The target was an exonuclease domain-containing protein from Tremella mesenterica.

Target sequence: MSLPDINRYVALDCEMVGVRDPDRFGGQMSRAACVAIVNHYGGVLFHSYIHAPRHEVLDWRSYITGIYPGDLDNAPSLTEVQGQVFNILRGKIIVGHSVNQDLDALGFTAPASILRDVATYRPFLFDGQLRSLRDLARNILGRSIQVGVHDPVEDAQASMDIFLAVRRAYEKSVSNGNLSAFYSQGFELSDC

Starting minibinder sequence: MDEELLERIEENEAFARNAYYYARQGILTPEEAIELIFLFARNPEEAEERVVAFLAEYFRRRRR

Computed backbone of the complex, before any changes:
């Protein structure tokens, strides 16, 4: 397979809050509260908070997210954000760190063929274990990220730059079928 | 302006910056870093494969 056009790559990252799981009694699930998408230059294509009613949030995760009660009150609805994100992601190859979790939180599922996940890239593993984005950024880029609360723009930019450092080797591994073992199937973002 | 040539320059700059950092971390020797920077200009696929091999060995020995 030939190397994809570099303009097809976008990187995505979300910050999550904990909300009540409507399908499990007493359960909690992650809900996307902020999303960022960047191009291969690290330029911001999209950056938005996402509305969640205060009474539905069980854990704001403020020490990680920087998001406090009230911060999401005037944010666009999840439905509005989903439409904007879908329009940006369609036809793109999506780069991230455990990015299937971010897509799941946004209500999307993507086939493994359009994902480039730096968390599961085999050469980066330790004894079969994934590395944090913070550790990958430090070791591969010499970059300190997440020095306070997490910033989805910073995290998406780091994921992109880590991927681009190994892009050709990564794409060769995709051609050999190494990606699909790490992802569940679900609703598909079109590759057209 | 030749945007295609500027993109190649930017790509070479990014690779060189990363190779320099790898030399500082001991992932590469300075001599290996210089050789890979030169190699990337003419064969970026091979240069990246070699970098990935060095990174894999480095990561194999480190939890963090």
């Amino acid at each position: 397979m030939s190397l994809p056009d570099i303009n097809r790559y976008v990187a995505l990252d979300c910050e999550m809050v904990g909300v009540r799981d409507p399908d499990r009694f007493g359960g909690q699930m992650s809900r996307a509260a902020c999303v960022a998408i960047v191009n291969h230059y690290g330029g911001v294509l999209f950056h938005s908070y996402i509305h969640a009613p205060r009474h539905e949030v069980l854990d704001w995760r403020s020490y990680i997210t920087g998001i406090y009660p009230g911060d999401l009150d005037n944010a666009p609805s999840l439905t509005e954000v989903q439409g904007q994100v879908f329009n940006i992601l369609r036809g793109k190859i999506i780069v991230g760190h455990s990015v299937n979790q971010d897509l799941d939180a946004l209500g999307f599922t993507a086939p493994a063929s359009i994902l480039r996940d730096v968390a599961t890239y085999r050469p980066f593993l330790f004894d079969g274990q994934l590395r944090s984005l913070r550790d990958l950024a430090r070791n591969i880029l010499g970059r300190s990220i997440q020095v306070g609360v997490h910033d989805p723009v910073e995290d998406a930019q780091a994921s992109m730059d880590i991927f681009l450092a190994v892009r050709r080797a990564y794409e060769k591994s995709v051609s050999n079928g190494n990606l699909s073992a790490f992802y569940s199937q679900g609703f598909e973002l079109s590759d057209c | 302006m030749d945007e295609e040539l500027l993109e190649r320059i930017e790509e070479n700059e990014a690779f060189a910056r990363n190779a320099y950092y790898y030399a500082r971390q001991g992932i590469l020797t300075p001599e290996e870093a210089i050789e890979l920077i030169f190699l990337f200009a003419r064969n970026p696929e091979e240069a990246e494969e070699r970098v990935v091999a060095f990174l894999a060995e480095y990561f194999r020995r480190r939890r963090r």

Every structure and every verdict on binding came from prediction, and none from measurement.

The first step, Y58W, replaced a tyrosine in binder helix 3 that lay against target Asn139 and hydrogen-bonded to it. The swap was predicted to strengthen the interaction and was carried forward. Trp58 kept the hydrogen bond, and binder Phe59 now reached target Leu136, so the indole may have helped its neighbour settle.

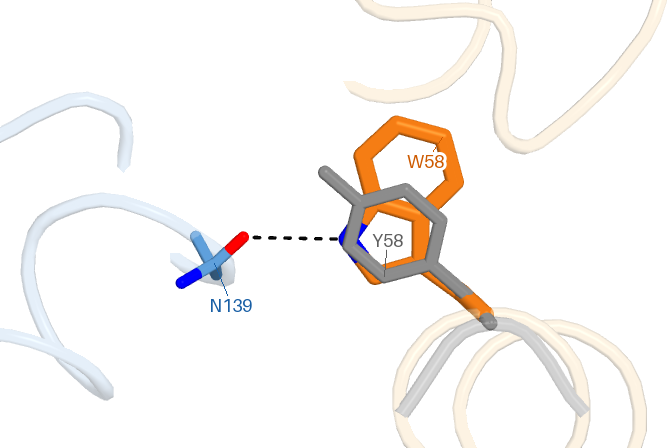
Y58W beside target Asn139, with the old side chain gray, the new one orange and target residues blue. The close-ups each come from a single predicted structure, whose polar contacts are dashed; the text counts only contacts that most of the models share.

R64L changed the binder's terminal arginine, which formed a salt bridge with target Asp135 and backbone hydrogen bonds to Arg138 and Asn139. The variant lost predicted affinity and was dropped. Leu64 merely rested on target Arg131, apparently a poor exchange for those polar links.

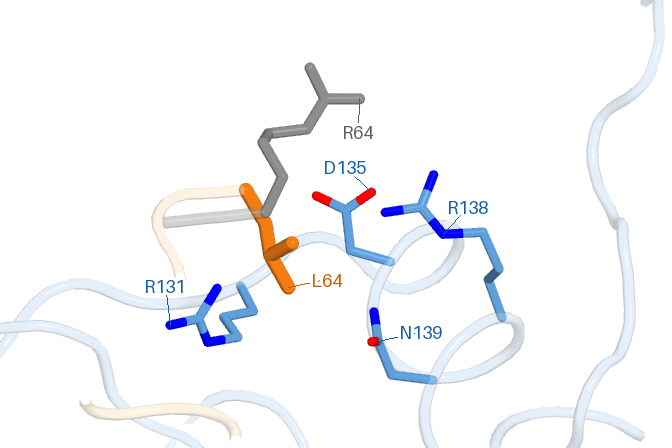
R64L with target Arg131, Asp135, Arg138 and Asn139.

E45L and R60Y came together in helix 3, where Glu45 touched target Met1 and Arg168, and Arg60 grazed target Phe126. Modelled affinity fell, and neither was kept. Leu45 lay against target Arg168 and Lys172, Tyr60 found no lasting partner, and binder Arg62 and Arg63 lost their backbone bonds to target Arg131. Either swap could have been responsible.

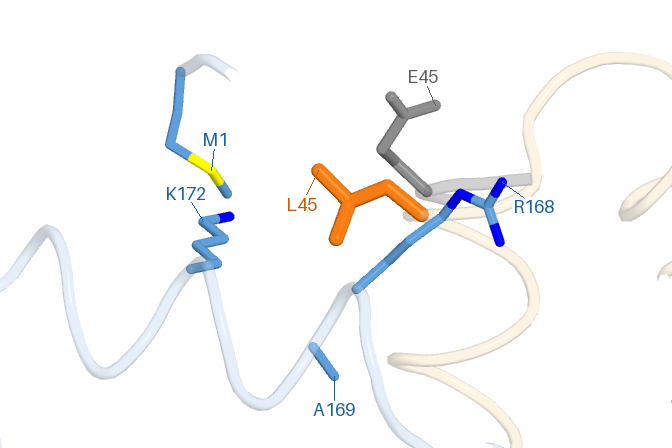
E45L with target Met1, Arg168, Ala169 and Lys172.

E11R reversed the charge of a helix 1 glutamate that formed salt bridges with target Arg167 and Arg168. Afterwards the binder was expected to bind far more loosely, and the running best stood. The variant could not be placed reliably on the target, plausibly because attraction to the two arginines had become repulsion.

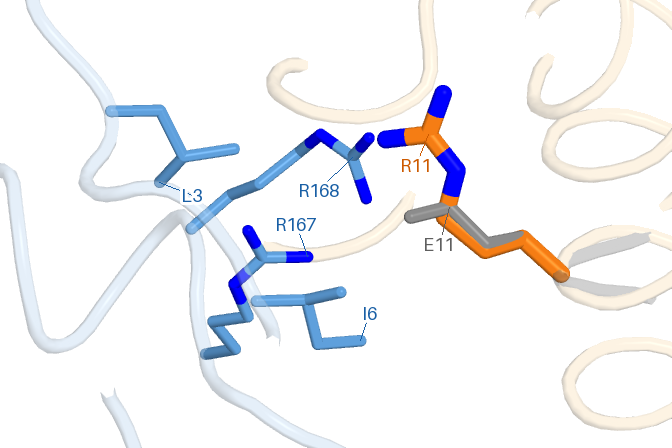
E11R laid onto the earlier design's pose, with target Leu3, Ile6, Arg167 and Arg168.

The next step examined A56K, at a helix 3 alanine resting on target Pro123. The prediction was greatly reduced binding, and the swap was discarded. No dependable bound arrangement emerged, so contacts could not explain the loss, although a long, positive side chain may have been unwelcome on this arginine-rich surface.

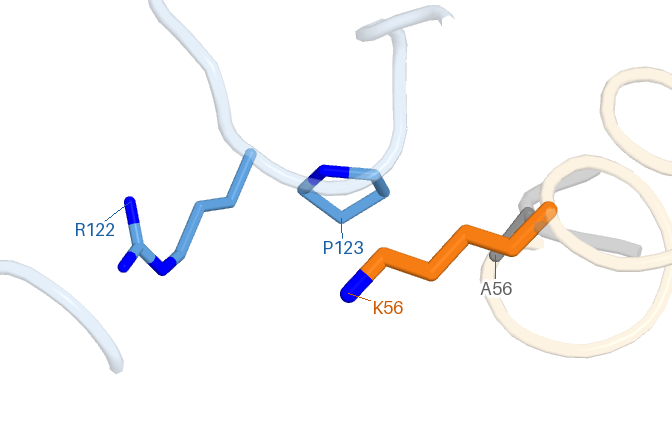
A56K laid onto the earlier design's pose, with target Arg122 and Pro123.

A14R lengthened a helix 1 residue that had no consistent contact with the target. It was a computed gain for binding and joined Y58W in the running best. Arg14 reached target Leu164, suggesting that its long side chain extended the interface enough to outweigh a lost salt bridge between binder Glu48 and target Arg168.

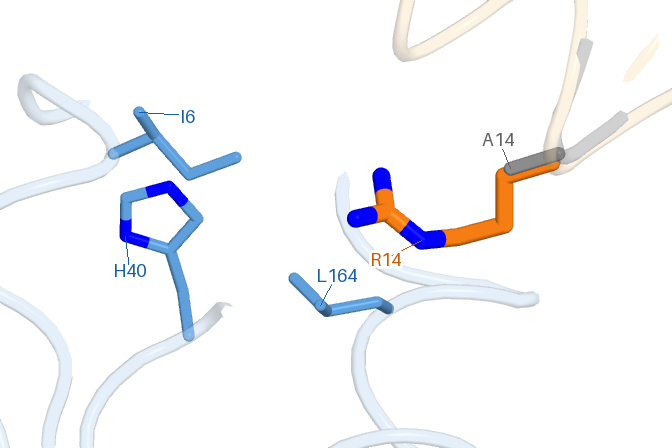
A14R with target Ile6, His40 and Leu164.

Y21L was paired with R63G. In helix 1, Tyr21 hydrogen-bonded to the backbone of target Arg138 and covered Ile140, Leu141 and Gly142; in the binder's tail, Arg63 lay on target Phe126 and made a backbone bond to Arg131. The pair weakened the predicted interaction and was set aside. Leu21 touched only target Leu141, and Gly63 scarcely met its former partners. Both swaps shed contacts, so both may have contributed.

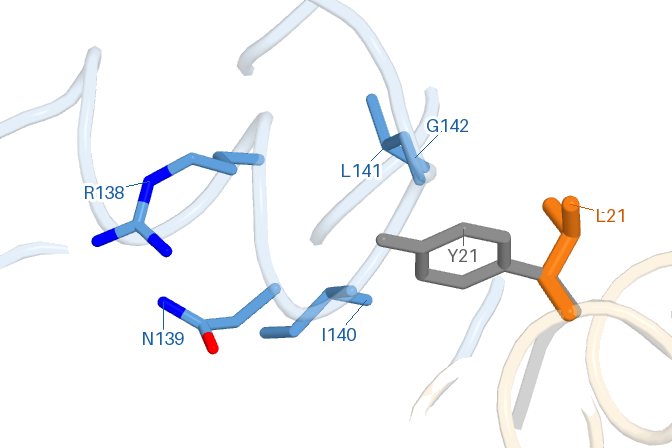
Y21L with target Arg138 through Gly142.

F59L removed a helix 3 ring nestled among target Phe124, Arg131, Leu136, Asn139 and Ile140. This variant lost modelled affinity, so Phe59 stayed. Leucine no longer reached target Leu136 or Ile140 and probably underfilled this largely hydrophobic site.

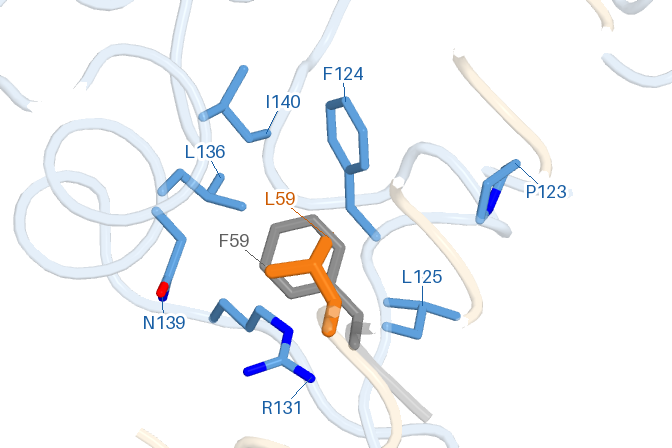
F59L with target Phe124, Arg131, Leu136, Asn139 and Ile140.

R14L and R63G replaced two binder arginines, the first touching target Leu164 and the second Phe126 and Arg131. Predicted affinity was sharply reduced, and both arginines were retained. Leu14 and Gly63 only brushed those partners, while binder Arg62 and Arg64 lost backbone bonds to target Arg131 and Arg138, respectively. Helix 1 and the tail may have loosened together.

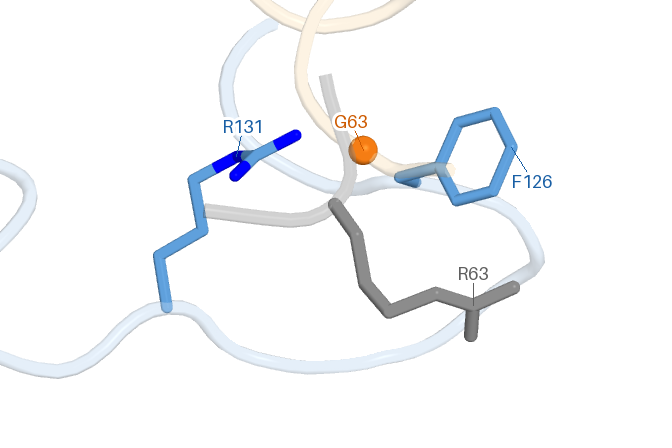
R63G with target Phe126 and Arg131.

A56G and R60E altered helix 3 where Ala56 met target Pro123 and Arg60 skimmed target Phe126. After these swaps the binder was predicted to hold far more loosely, and neither was adopted. Gly56 nearly lost touch with the proline, and Glu60 remained peripheral. Glycine may have cost both packing and helix stability, but its effect was not isolated.

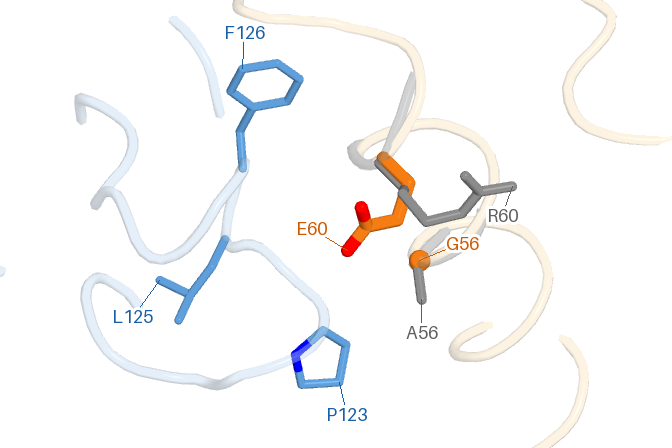
A56G and R60E with target Pro123, Leu125 and Phe126.

R62K exchanged a tail arginine that made a backbone bond to target Arg131 and sat near the likewise positive Arg138. The computed verdict was reduced binding, leaving the running best unchanged. Lys62 kept the bond and avoided the close like charge, but binder Val52 lost contact with target Ala169, and binder Arg64 lost its bond to target Asn139. These indirect shifts offered only a tentative explanation.

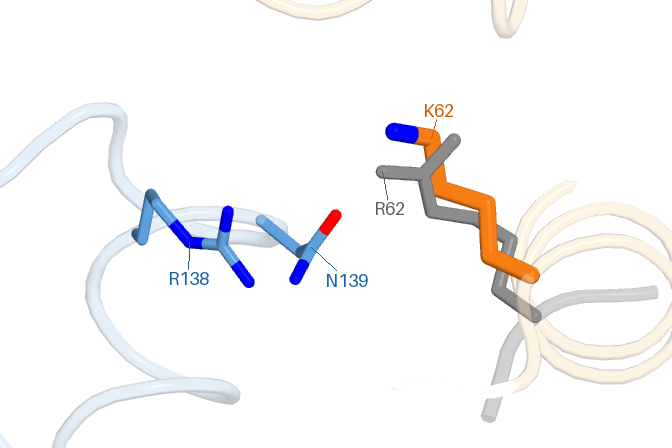
R62K with target Arg138 and Asn139.

E10R and E48Q were made together. Glu10, in helix 1, touched and hydrogen-bonded to target Tyr41; Glu48, in helix 3, lay on target Val166 and Arg168 and bonded to the backbone from Arg167 to Ala169. The pair was a predicted gain for binding and entered the running best. Arg10 stayed against target Tyr41 and hydrogen-bonded to His40, while Gln48 added a bond to the backbone of target Ala165. Unlike glutamate, glutamine can donate hydrogen bonds as well as accept them, which may have suited this stretch of backbone, although neither swap could be credited alone.

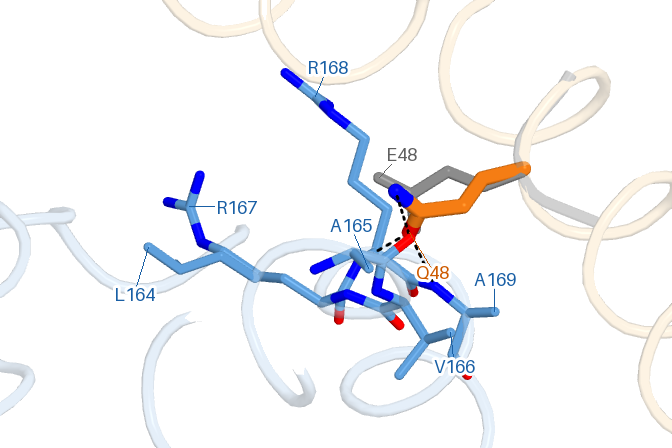
E48Q with target Leu164 through Ala169.

E45K reversed a helix 3 charge that by then only grazed target Met1, Arg168 and Lys172. It weakened the modelled interaction and was not kept. Lys45 lay against target Arg168, and binder Tyr21 lost contact with target Ile140. Even a loosely held glutamate may have usefully complemented this basic patch.

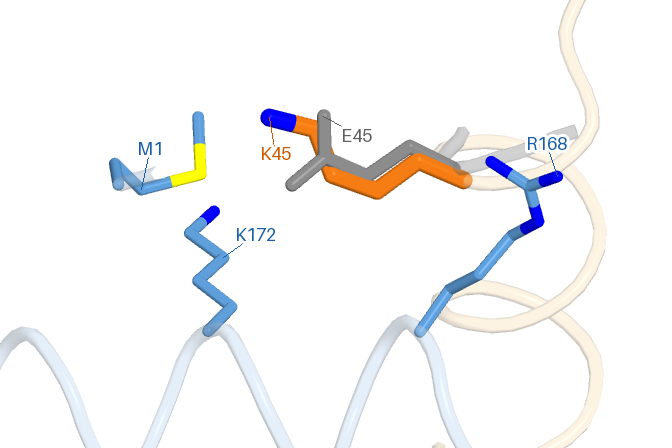
E45K with target Met1, Arg168 and Lys172.

F59Y added a hydroxyl to the binder ring seated against target Phe124, Leu136 and Ile140. The variant lost predicted affinity and was discarded. Tyr59 hydrogen-bonded to target Asn139 but lost Leu136, and binder Trp58 gave up its own bond to that asparagine. The hydroxyl seemingly traded one hydrogen bond for another at the expense of hydrophobic packing.

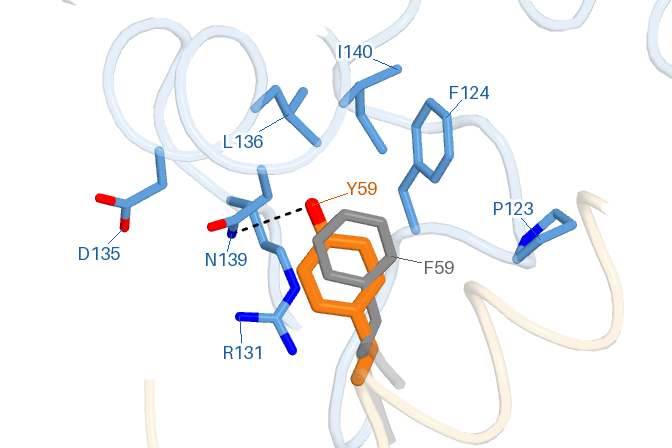
F59Y with target Phe124, Arg131, Leu136, Asn139 and Ile140.

A56E and R60Q revisited the binder alanine on target Pro123 and the arginine at the edge of target Phe126. Computed affinity was about unchanged, and the running best stood. Glu56 still rested on the proline, and Gln60 made only glancing contacts. Position 56 thus appeared to accept a larger residue, at least in this pairing, pointing to charge more than size as the trouble with lysine.

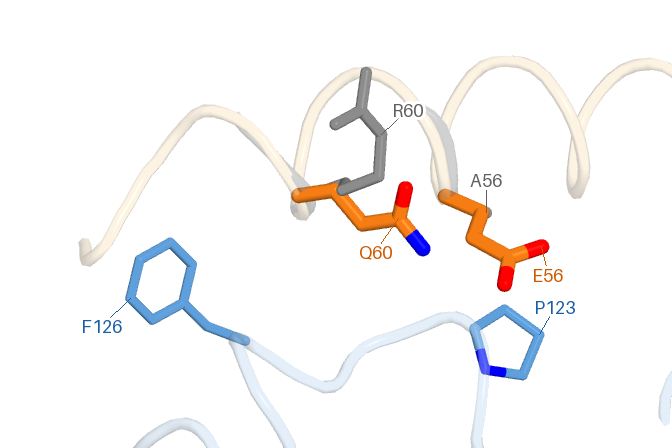
A56E and R60Q with target Pro123 and Phe126.

The overall best design carried E10R, A14R, E48Q and Y58W. Its interface was modelled with confidence, and it was predicted to bind far better than the starting design.

Final sequence: MDEELLERIRENERFARNAYYYARQGILTPEEAIELIFLFARNPEEAQERVVAFLAEWFRRRRR

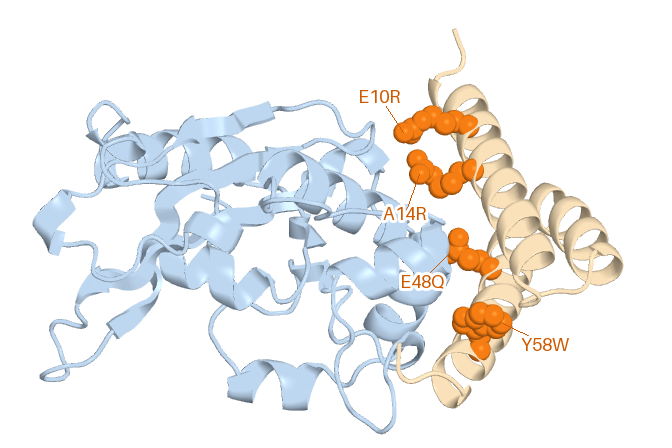
The final complex, with the target pale blue, the binder pale orange and side chains that differ from the start as orange spheres.

Overall, the predictions favored a binder with aromatic packing around target Ile140: phenylalanine at position 59, tyrosine at 21, and tryptophan at 58 hydrogen-bonded to target Asn139. Binder Tyr22 and Val52 also packed at the interface but were never varied. Near target Arg168, the preferred binder residues were glutamates at 11 and 45 and, when paired with Arg10, a glutamine at 48 that engaged the target backbone. Arginine suited binder positions with specific partners: 10 with target His40 and Tyr41, 14 with Leu164 and, in the final model, Asp161, and the tail at 62 to 64 with Phe126, Arg131 and Asp135. The predictions disfavored positive charge at binder positions 11, 45 and 56, a smaller or more polar residue at 59, lysine at 62 and leucine at 64. On the evidence of paired swaps only, they also argued against glycine at 56 or 63 and leucine at 14, 21 or 45.